# Antibody substitutions against a bacterial nucleotidyltransferase domain-containing protein

The target was a nucleotidyltransferase domain-containing protein from bacteria: MLLHSPALNHATPSSEAVETLEEAVRRLVQHLAPERIYLFGSLSRAEATPDSDIDLLVIVSESSLPRHRREALAYQSLWGMTAPIDVIVMTREEFQRGQQVSTSLPSTVIREGILLYERSKNG

The starting antibody Fv, with each chain numbered sequentially, was: VH: QVQLQESGPGLVKPSQTLSLTCSFSGFSISEKHTLVGWIRQPSGKGLEWLAHINYNDYEVYNPSLKSRLTISKDTSKNQVSLKITSVTAADTAVYFCARHLSGRNYVESWGQGTLVTVSS VL: DIQMTQSTSSLSASVGDRVTITCRASQSVGIGLNWYQQKPGKAVKLLIYWASKLYSGVPSRFSGSGSGTDYTLTISSLQQEDFATYFCQQSLSLPITFGQGTKLEIK

Predicted structure:
């Protein structure tokens, strides 16, 4: 499930951490049908400690829900996992608009994030 | 030290709204992944989870009771509140405040509980 | 909803005995199984989390085991202060659900 990110491989996360990321991605794909999922924050920068949370940005094509309701769905889909996971859910338009500001989360994710999932154009 | 203390009305008449407050110390509901919620125990019966609210204001309710429950938080007062509308005798129970973290999901800290009786 | 069943509602034992309390889930809960101790007038205490992990400050005579649908809490040498009611709880899915409890009485 984890996409072929060289940075994630070089960060040398434990096999448990990889399994956790794979399961989180699987659940988010199943329930939110995203275009993309990025890993960001301390884990993407190899700065993680044992108490570090997993930070994910989920991009959906569009949504009729306000952001906090989308994030509530993500929270529900990840219930039962044994690692702290923080999820932000943006629409494509919100993500594109944020890239116009260099200090925004979208711009930071483009610079430093690790792409974990991308939906196929044909499938 | 994490501490949670429930307060409630003790006695509520049927059809009224039951209001409960949890005051806590040793943590803030603003801390990442923190959940505070409510669990009740009717006399001689098992525990029933009611609702919880997290640091991002996400509210989750037991589906069997969802239409009657409202959970809210006041971060500046370190308080979480629960309202239960249209109470009946079936709502008589000891009500516990509970703290846990998402990603761990077990209940790490409980209050001592407060008894609420619904009676005419 | 996942139902949690503790088939024994009450159990009597003597100080020093090895005591086993069982819990069954209506479907697999993996490691999402936790154990709590409840004494009258006191806050409920977490004992075991994620099926088998001992919570900080809990005496080592407590242990948990099991997987899938069948779980046990064991007290290896019962002490006077262990007189309480014990609950299992699944944390795998919402709604969070609890077993009915097993009251441990000391002879």
């Amino acid at each position: 499930m984890l996409l072929h990110s060289p940075a994630l491989n070089h960060a040398t996360p434990s096999s448990e951490a990889v399994e956790t990321l794979e399961e989180a991605v699987r659940r988010l794909v199943q329930h939110l049908a995203p275009e993309r999922i990025y890993l960001f924050g301390s884990l993407s920068r190899a700065e993680a400690t044992p108490d570090s949370d997993i930070d994910l940005l989920v991009i959906v094509s569009e949504s009729s829900l306000p952001r906090h309701r989308r994030e509530a769905l993500a929270y529900q889909s990840l219930w039962g996992m044994t690692a702290p996971i923080d999820v932000i859910v943006m629409t494509r338009e919100e993500f594109q608009r944020g890239q116009q500001v260099s200090t925004s989360l979208p711009s930071t994710v483009i610079r430093e994030g690790i792409l974990l999932y991308e939906r196929s154009k044909n499938g | 030290q994490v501490q949670l203390q429930e307060s409630g009305p003790g006695l509520v008449k049927p059809s009224q709204t039951l209001s409960l407050t949890c005051s806590f110390s040793g943590f803030s509901i603003s801390e990442k992944h923190t959940l505070v919620g409510w669990i009740r125990q009717p006399s001689g019966k098992g525990l029933e989870w009611l609702a919880h609210i997290n640091y991002n204001d996400y509210e989750v309710y037991n589906p069997s009771l969802k239409s009657r429950l409202t959970i809210s938080k006041d971060t500046s007062k370190n308080q979480v509140s629960l309202k239960i509308t249209s109470v009946t005798a079936a709502d008589t129970a000891v009500y516990f405040c509970a703290r846990h973290l998402s990603g761990r999901n077990y209940v790490e800290s409980w209050g001592q509980g407060t008894l609420v009786t619904v009676s005419s | 909803d996942i139902q949690m069943t503790q088939s024994t509602s009450s159990l009597s034992a003597s100080v020093g005995d090895r005591v086993t309390i069982t819990c069954r889930a209506s479907q697999s809960v993996g490691i999402g199984l936790n154990w709590y101790q409840q004494k009258p007038g006191k806050a409920v205490k977490l004992l075991i989390y994620w099926a088998s992990k001992l919570y900080s400050g809990v005496p080592s005579r407590f242990s948990g085991s099991g997987s899938g649908t069948d779980y046990t809490l064991t007290i290896s040498s019962l002490q006077q202060e262990d007189f309480a009611t014990y609950f299992c709880q699944q944390s795998l899915s919402l709604p969070i659900t609890f077993g009915q409890g097993t009251k441990l009485e000391i002879k």

Every structure and binding outcome here came from computation, and none was measured.

## Heavy K32V and Y58F

The first mutant changed heavy K to V at position 32 and heavy Y to F at position 58, which probably impaired binding severely. In the starting design, heavy K32 in CDR-H1 formed salt bridges with target D53 and D86, while heavy Y58 in CDR-H2 rested against target A72 and Y75.

The mutant could not be placed reliably on the target. Losing a positive charge beside the aspartates seemed a likely cause, but the missing tyrosine hydroxyl could also have mattered. The starting design stayed.

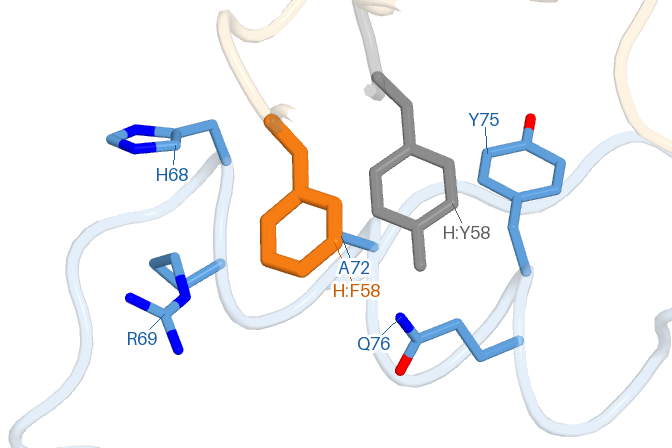
Heavy Y to F at position 58, with the old side chain in gray, the new one in orange, and target residues including A72 and Y75 in blue. Only one of the repeated predictions is pictured each time, with dashes for its possible hydrogen bonds; the text counts only contacts that most of the models share.

## Heavy H33L and V60Y

With heavy H to L at position 33 and heavy V to Y at position 60, the binder was predicted to fall far short of the best design so far. Heavy H33 had hydrogen-bonded to target D53 and lain against P84, I85 and D86. Heavy V60 had touched target Y75.

No dependable complex emerged. Leucine could not supply histidine's hydrogen bond, and tyrosine may have crowded the target helix, but their effects could not be separated. Neither was kept.

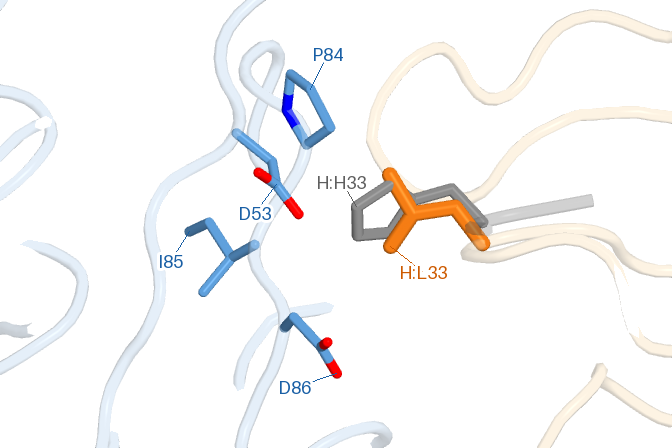
Heavy H to L at position 33, beside target D53, P84, I85 and D86.

## Light S91G and L92Q

Under light S to G at position 91 and light L to Q at position 92, predicted binding was impaired. In CDR-L3, light S91 had made a backbone hydrogen bond with target W79, and light L92 had only grazed target W79 and G80.

The mutant's placement was uncertain, leaving no new contacts to interpret. Glycine might have made the loop too flexible. Both substitutions were dropped.

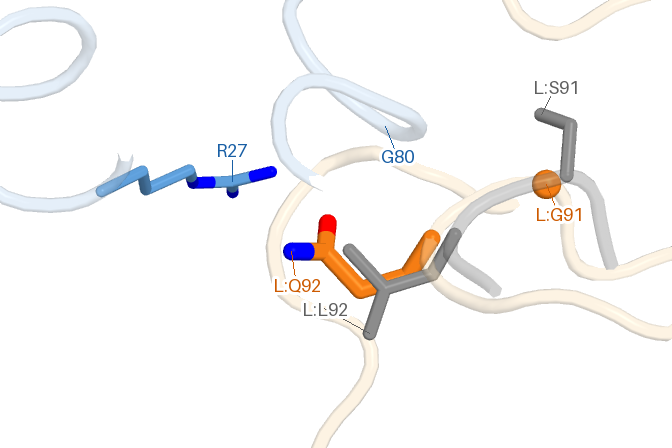
Light S to G at position 91 and L to Q at position 92, with target R27 and G80.

## Heavy L35I and light L92N

The modeled complex suggested that heavy L to I at position 35, together with light L to N at position 92, tightened binding. Heavy L35 in CDR-H1 had contacted target Y75 and W79. Isoleucine kept only W79, while heavy N54 now met target Y75. Light N92, like the leucine before it, just brushed target W79 and G80.

Isoleucine's branching nearer the backbone may have let the target's aromatic rings settle better, although neither substitution was tested alone. Both were carried forward.

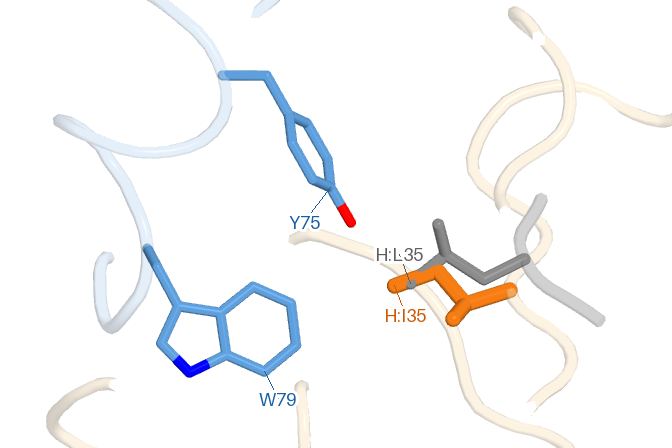
Heavy L to I at position 35, beside target Y75 and W79.

## Heavy N54V and light I96L

Changing heavy N to V at position 54 and light I to L at position 96 probably impaired binding. In CDR-H2, heavy N54 had leaned on target Y75, but valine found no lasting partner, and heavy Y58 lost its contact with target H68. Light position 96 in CDR-L3 touched target W79 before and after.

The losses pointed toward heavy position 54, where a small polar side chain may have suited the loop better. The pair was set aside.

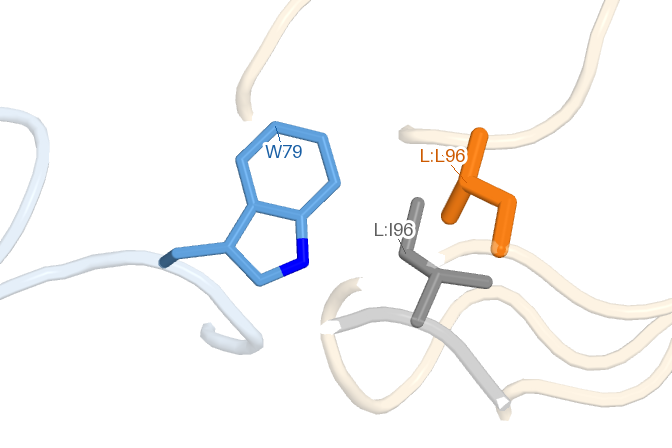
Light I to L at position 96, beside target W79.

## Heavy H33F and N56E

The next mutant carried heavy H to F at position 33 and heavy N to E at position 56, and was predicted to underperform the best design so far. Phenylalanine lay against target D53, P84, I85 and D86 but lacked histidine's hydrogen bond to D53. Heavy N56 had skimmed target H68, whereas glutamate sat near the negative charge of target D86.

Elsewhere, heavy K32 gained a salt bridge to target D55 and contact with D86, heavy Y58 hydrogen-bonded to target E71, and heavy N54 left target Y75. Repulsion and the lost interactions plausibly outweighed the gains. Neither substitution stayed.

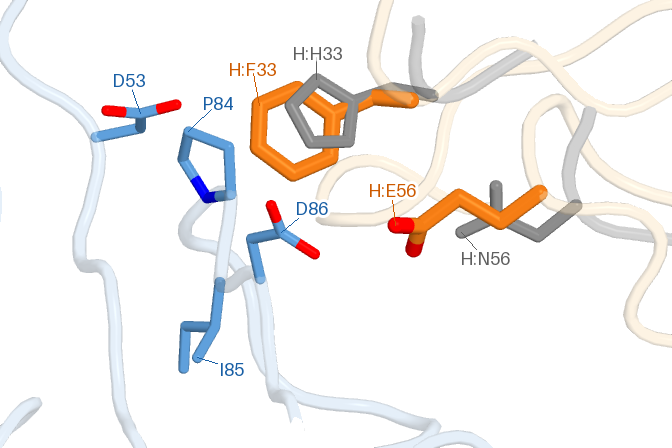
Heavy H to F at position 33 and N to E at position 56, with target D53, P84, I85 and D86.

## Heavy S102Q

With heavy S to Q at position 102, computed binding was improved. This CDR-H3 serine had scarcely reached target Y75 and P84. Glutamine settled against Y75 and hydrogen-bonded to the backbone of target I85, while heavy H33 switched its hydrogen bond from target D53 to D86.

Here the credit belonged to one substitution. The longer side chain apparently spanned a gap and brought its amide to an available backbone group on the target strand. It was carried forward.

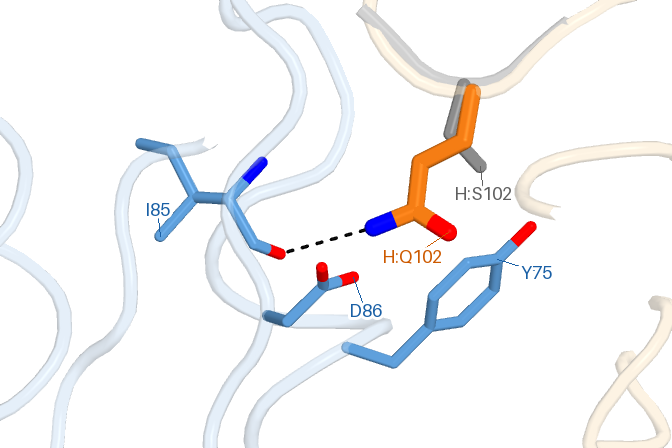
Heavy S to Q at position 102, beside target Y75, I85 and D86.

## Heavy H33K

Modeling suggested that heavy H to K at position 33 greatly loosened binding. Histidine had rested on target P84 and hydrogen-bonded to D86, and with lysine no trustworthy arrangement was found.

A positive charge near aspartates might have looked attractive, but the site seemed to need histidine's compact shape as well as its polarity. Histidine stayed.

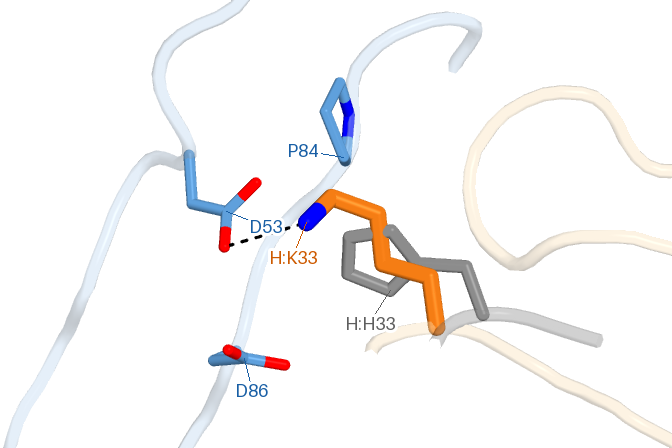
Heavy H to K at position 33, with target D53, P84 and D86.

## Heavy N54W and light L94S

Heavy N to W at position 54, combined with light L to S at position 94, probably weakened binding sharply. Heavy N54 had contacted target Y75, and light L94 in CDR-L3 had covered target Q76 and W79.

The new binding geometry was unresolved. Tryptophan may have been too bulky, serine may have left target W79 exposed, or both. The mutant was discarded.

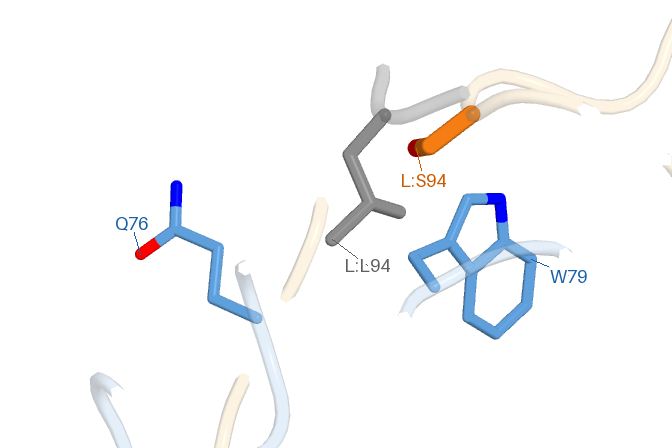
Light L to S at position 94, beside target Q76 and W79.

## Heavy H33R

When heavy H to R at position 33 was assessed, the binder was predicted to trail the best design so far. Arginine kept the contact with target P84 and replaced the hydrogen bond to D86 with salt bridges to target D53 and D86.

Those contacts did not explain the decline. Since leucine, phenylalanine and lysine had also appeared in poorer mutants, a small polar ring seemed the best fit, and histidine was retained.

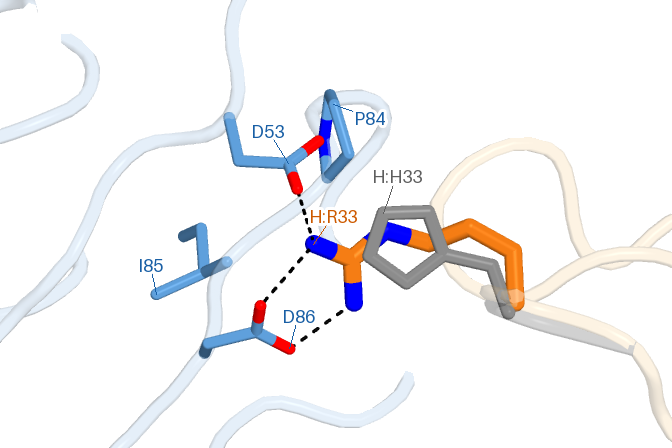
Heavy H to R at position 33, with target D53, P84, I85 and D86.

## Heavy N105F

Under heavy N to F at position 105, expected binding was impaired. The CDR-H3 asparagine had touched target W79 and hydrogen-bonded to the backbone of M81. Phenylalanine spread across target W79, G80 and M81 without that bond.

The added nonpolar surface apparently did not make up for a polar partner to the target loop. Asparagine stayed.

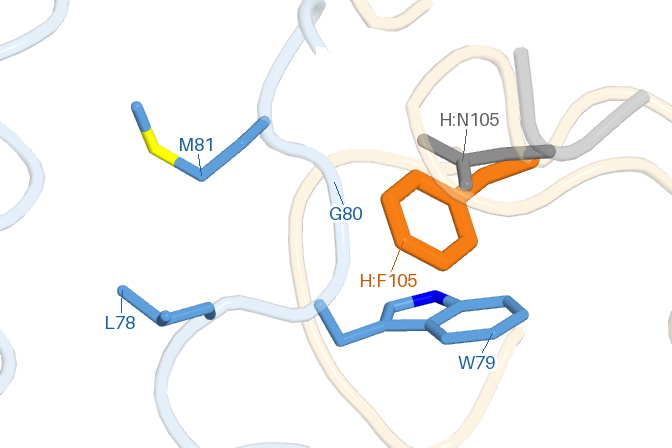
Heavy N to F at position 105, beside target W79, G80 and M81.

## Light I96V

The modeled complex suggested that light I to V at position 96 left binding about the same. Both side chains sat against target W79, so isoleucine's extra carbon seemed dispensable. With no clear gain, the best design so far kept isoleucine.

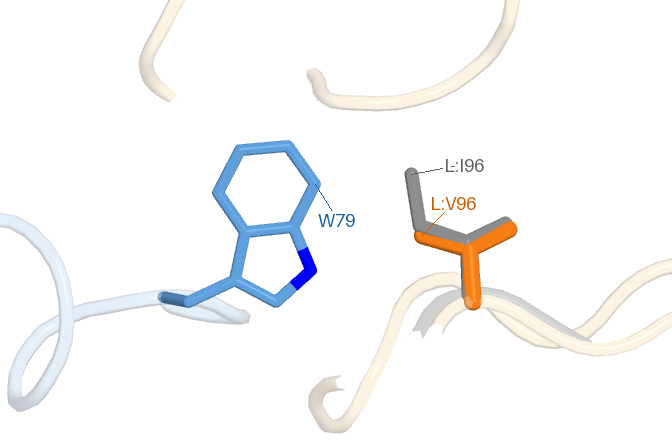
Light I to V at position 96, beside target W79.

## Light G32T and I96V

Light G to T at position 32, with light I to V at position 96, probably made little difference to binding. The CDR-L1 glycine had held no stable contact, and threonine only skimmed target G80 and T82. Valine again preserved the contact with target W79.

Light S91 gained a hydrogen bond to target W79, while heavy N105 lost its packing there, and these shifts may have offset each other. The mutant was not adopted.

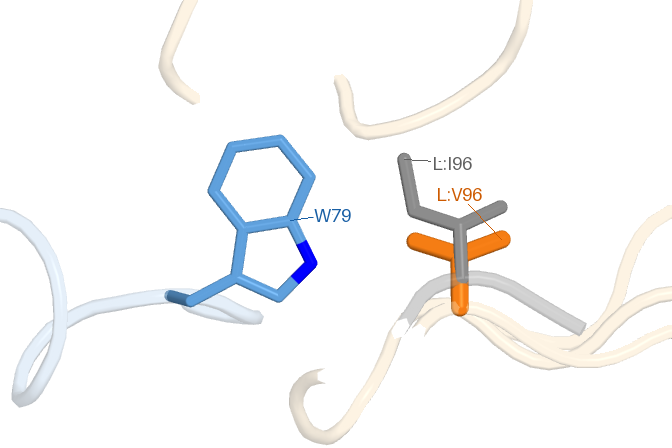
Light I to V at position 96 in this paired mutant, with target W79.

## Heavy H52L and Y58P

With heavy H to L at position 52 and heavy Y to P at position 58, the binder was predicted to perform far below the best design so far. Leucine kept histidine's contact with target W79 but lost its hydrogen bond to Y75. Heavy Y58 had stretched along target H68, E71, A72 and Y75, whereas proline reached only A72 and Y75. Heavy I35 also came away from target W79.

CDR-H2 seemed to have lost much of its hold on the helix, and proline may also have strained the backbone. Both substitutions were dropped.

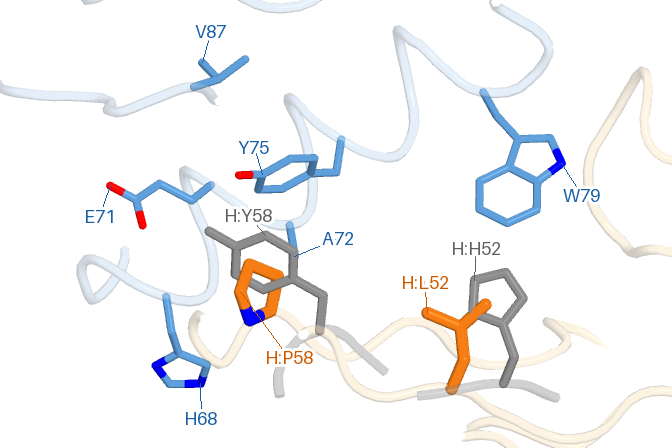
Heavy H to L at position 52 and Y to P at position 58, with target H68, E71, A72, Y75 and W79.

## Heavy N54T and light G32T

Under heavy N to T at position 54 and light G to T at position 32, predicted binding was improved. Heavy T54 preserved the contact with target Y75, and light T32 brushed target G80 and T82, where glycine had made no lasting contact.

Other changes lay farther off. Heavy H33 settled against target D86, light S91 formed a hydrogen bond between its backbone and that of target G80, and light N92 gained a backbone hydrogen bond with target R27. Heavy Y55 lost its bond to target D86.

Light T32 had brought no gain alongside light V96, which hinted that heavy T54 or the combination mattered. Threonine, shaped like valine but polar, may have helped seat the interface. Both substitutions were kept.

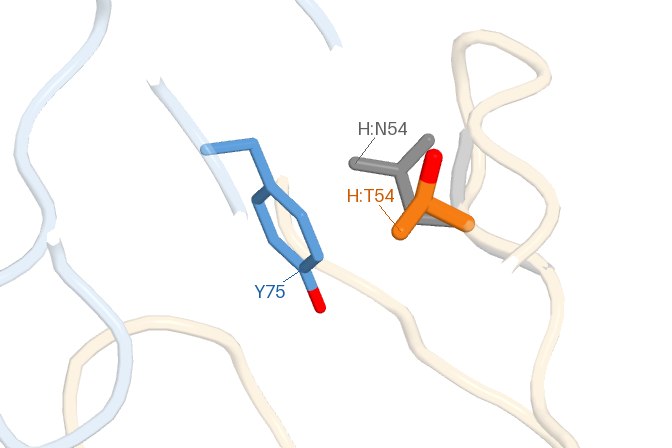
Heavy N to T at position 54, beside target Y75.

## The final design and what the predictions favored

That last mutant was the best overall: VH: QVQLQESGPGLVKPSQTLSLTCSFSGFSISEKHTIVGWIRQPSGKGLEWLAHITYNDYEVYNPSLKSRLTISKDTSKNQVSLKITSVTAADTAVYFCARHLQGRNYVESWGQGTLVTVSS VL: DIQMTQSTSSLSASVGDRVTITCRASQSVGITLNWYQQKPGKAVKLLIYWASKLYSGVPSRFSGSGSGTDYTLTISSLQQEDFATYFCQQSNSLPITFGQGTKLEIK

Its heavy chain carried L to I at position 35, N to T at position 54 and S to Q at position 102. Its light chain carried G to T at position 32 and L to N at position 92. It was predicted to bind far better than the start, with a confidently modeled interface.

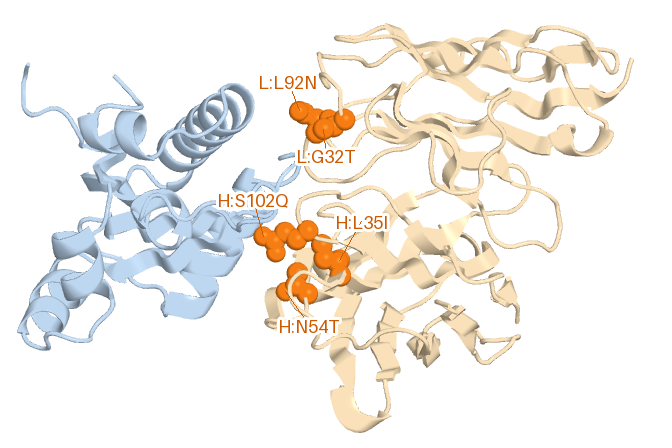
The final complex, with the target in pale blue, the binder in pale orange and side chains differing from the start as orange spheres.

The predictions favored enclosing target W79 with nonpolar side chains at heavy 35 and light 94 and 96, where light 96 accepted isoleucine or valine. Heavy H52, H100 and N105 completed that pocket. Along the target helix bearing Y75, they favored an aromatic ring at heavy 58, a hydrogen-bonding histidine at heavy 52 and a small polar residue at heavy 54, although that evidence came from paired substitutions.

Near target D53 and D86, the preferred arrangement was a positive lysine at heavy 32 beside a compact histidine at heavy 33. Single substitutions supported that histidine, along with amides able to reach the target backbone: glutamine at heavy 102 and asparagine at heavy 105.

The predictions argued against long positive side chains at heavy 33 and against trading hydrogen-bonding groups for nonpolar bulk. More tentatively, they disfavored a negative charge near target D86, glycine at light 91, proline at heavy 58 and a small polar residue at light 94 over target W79.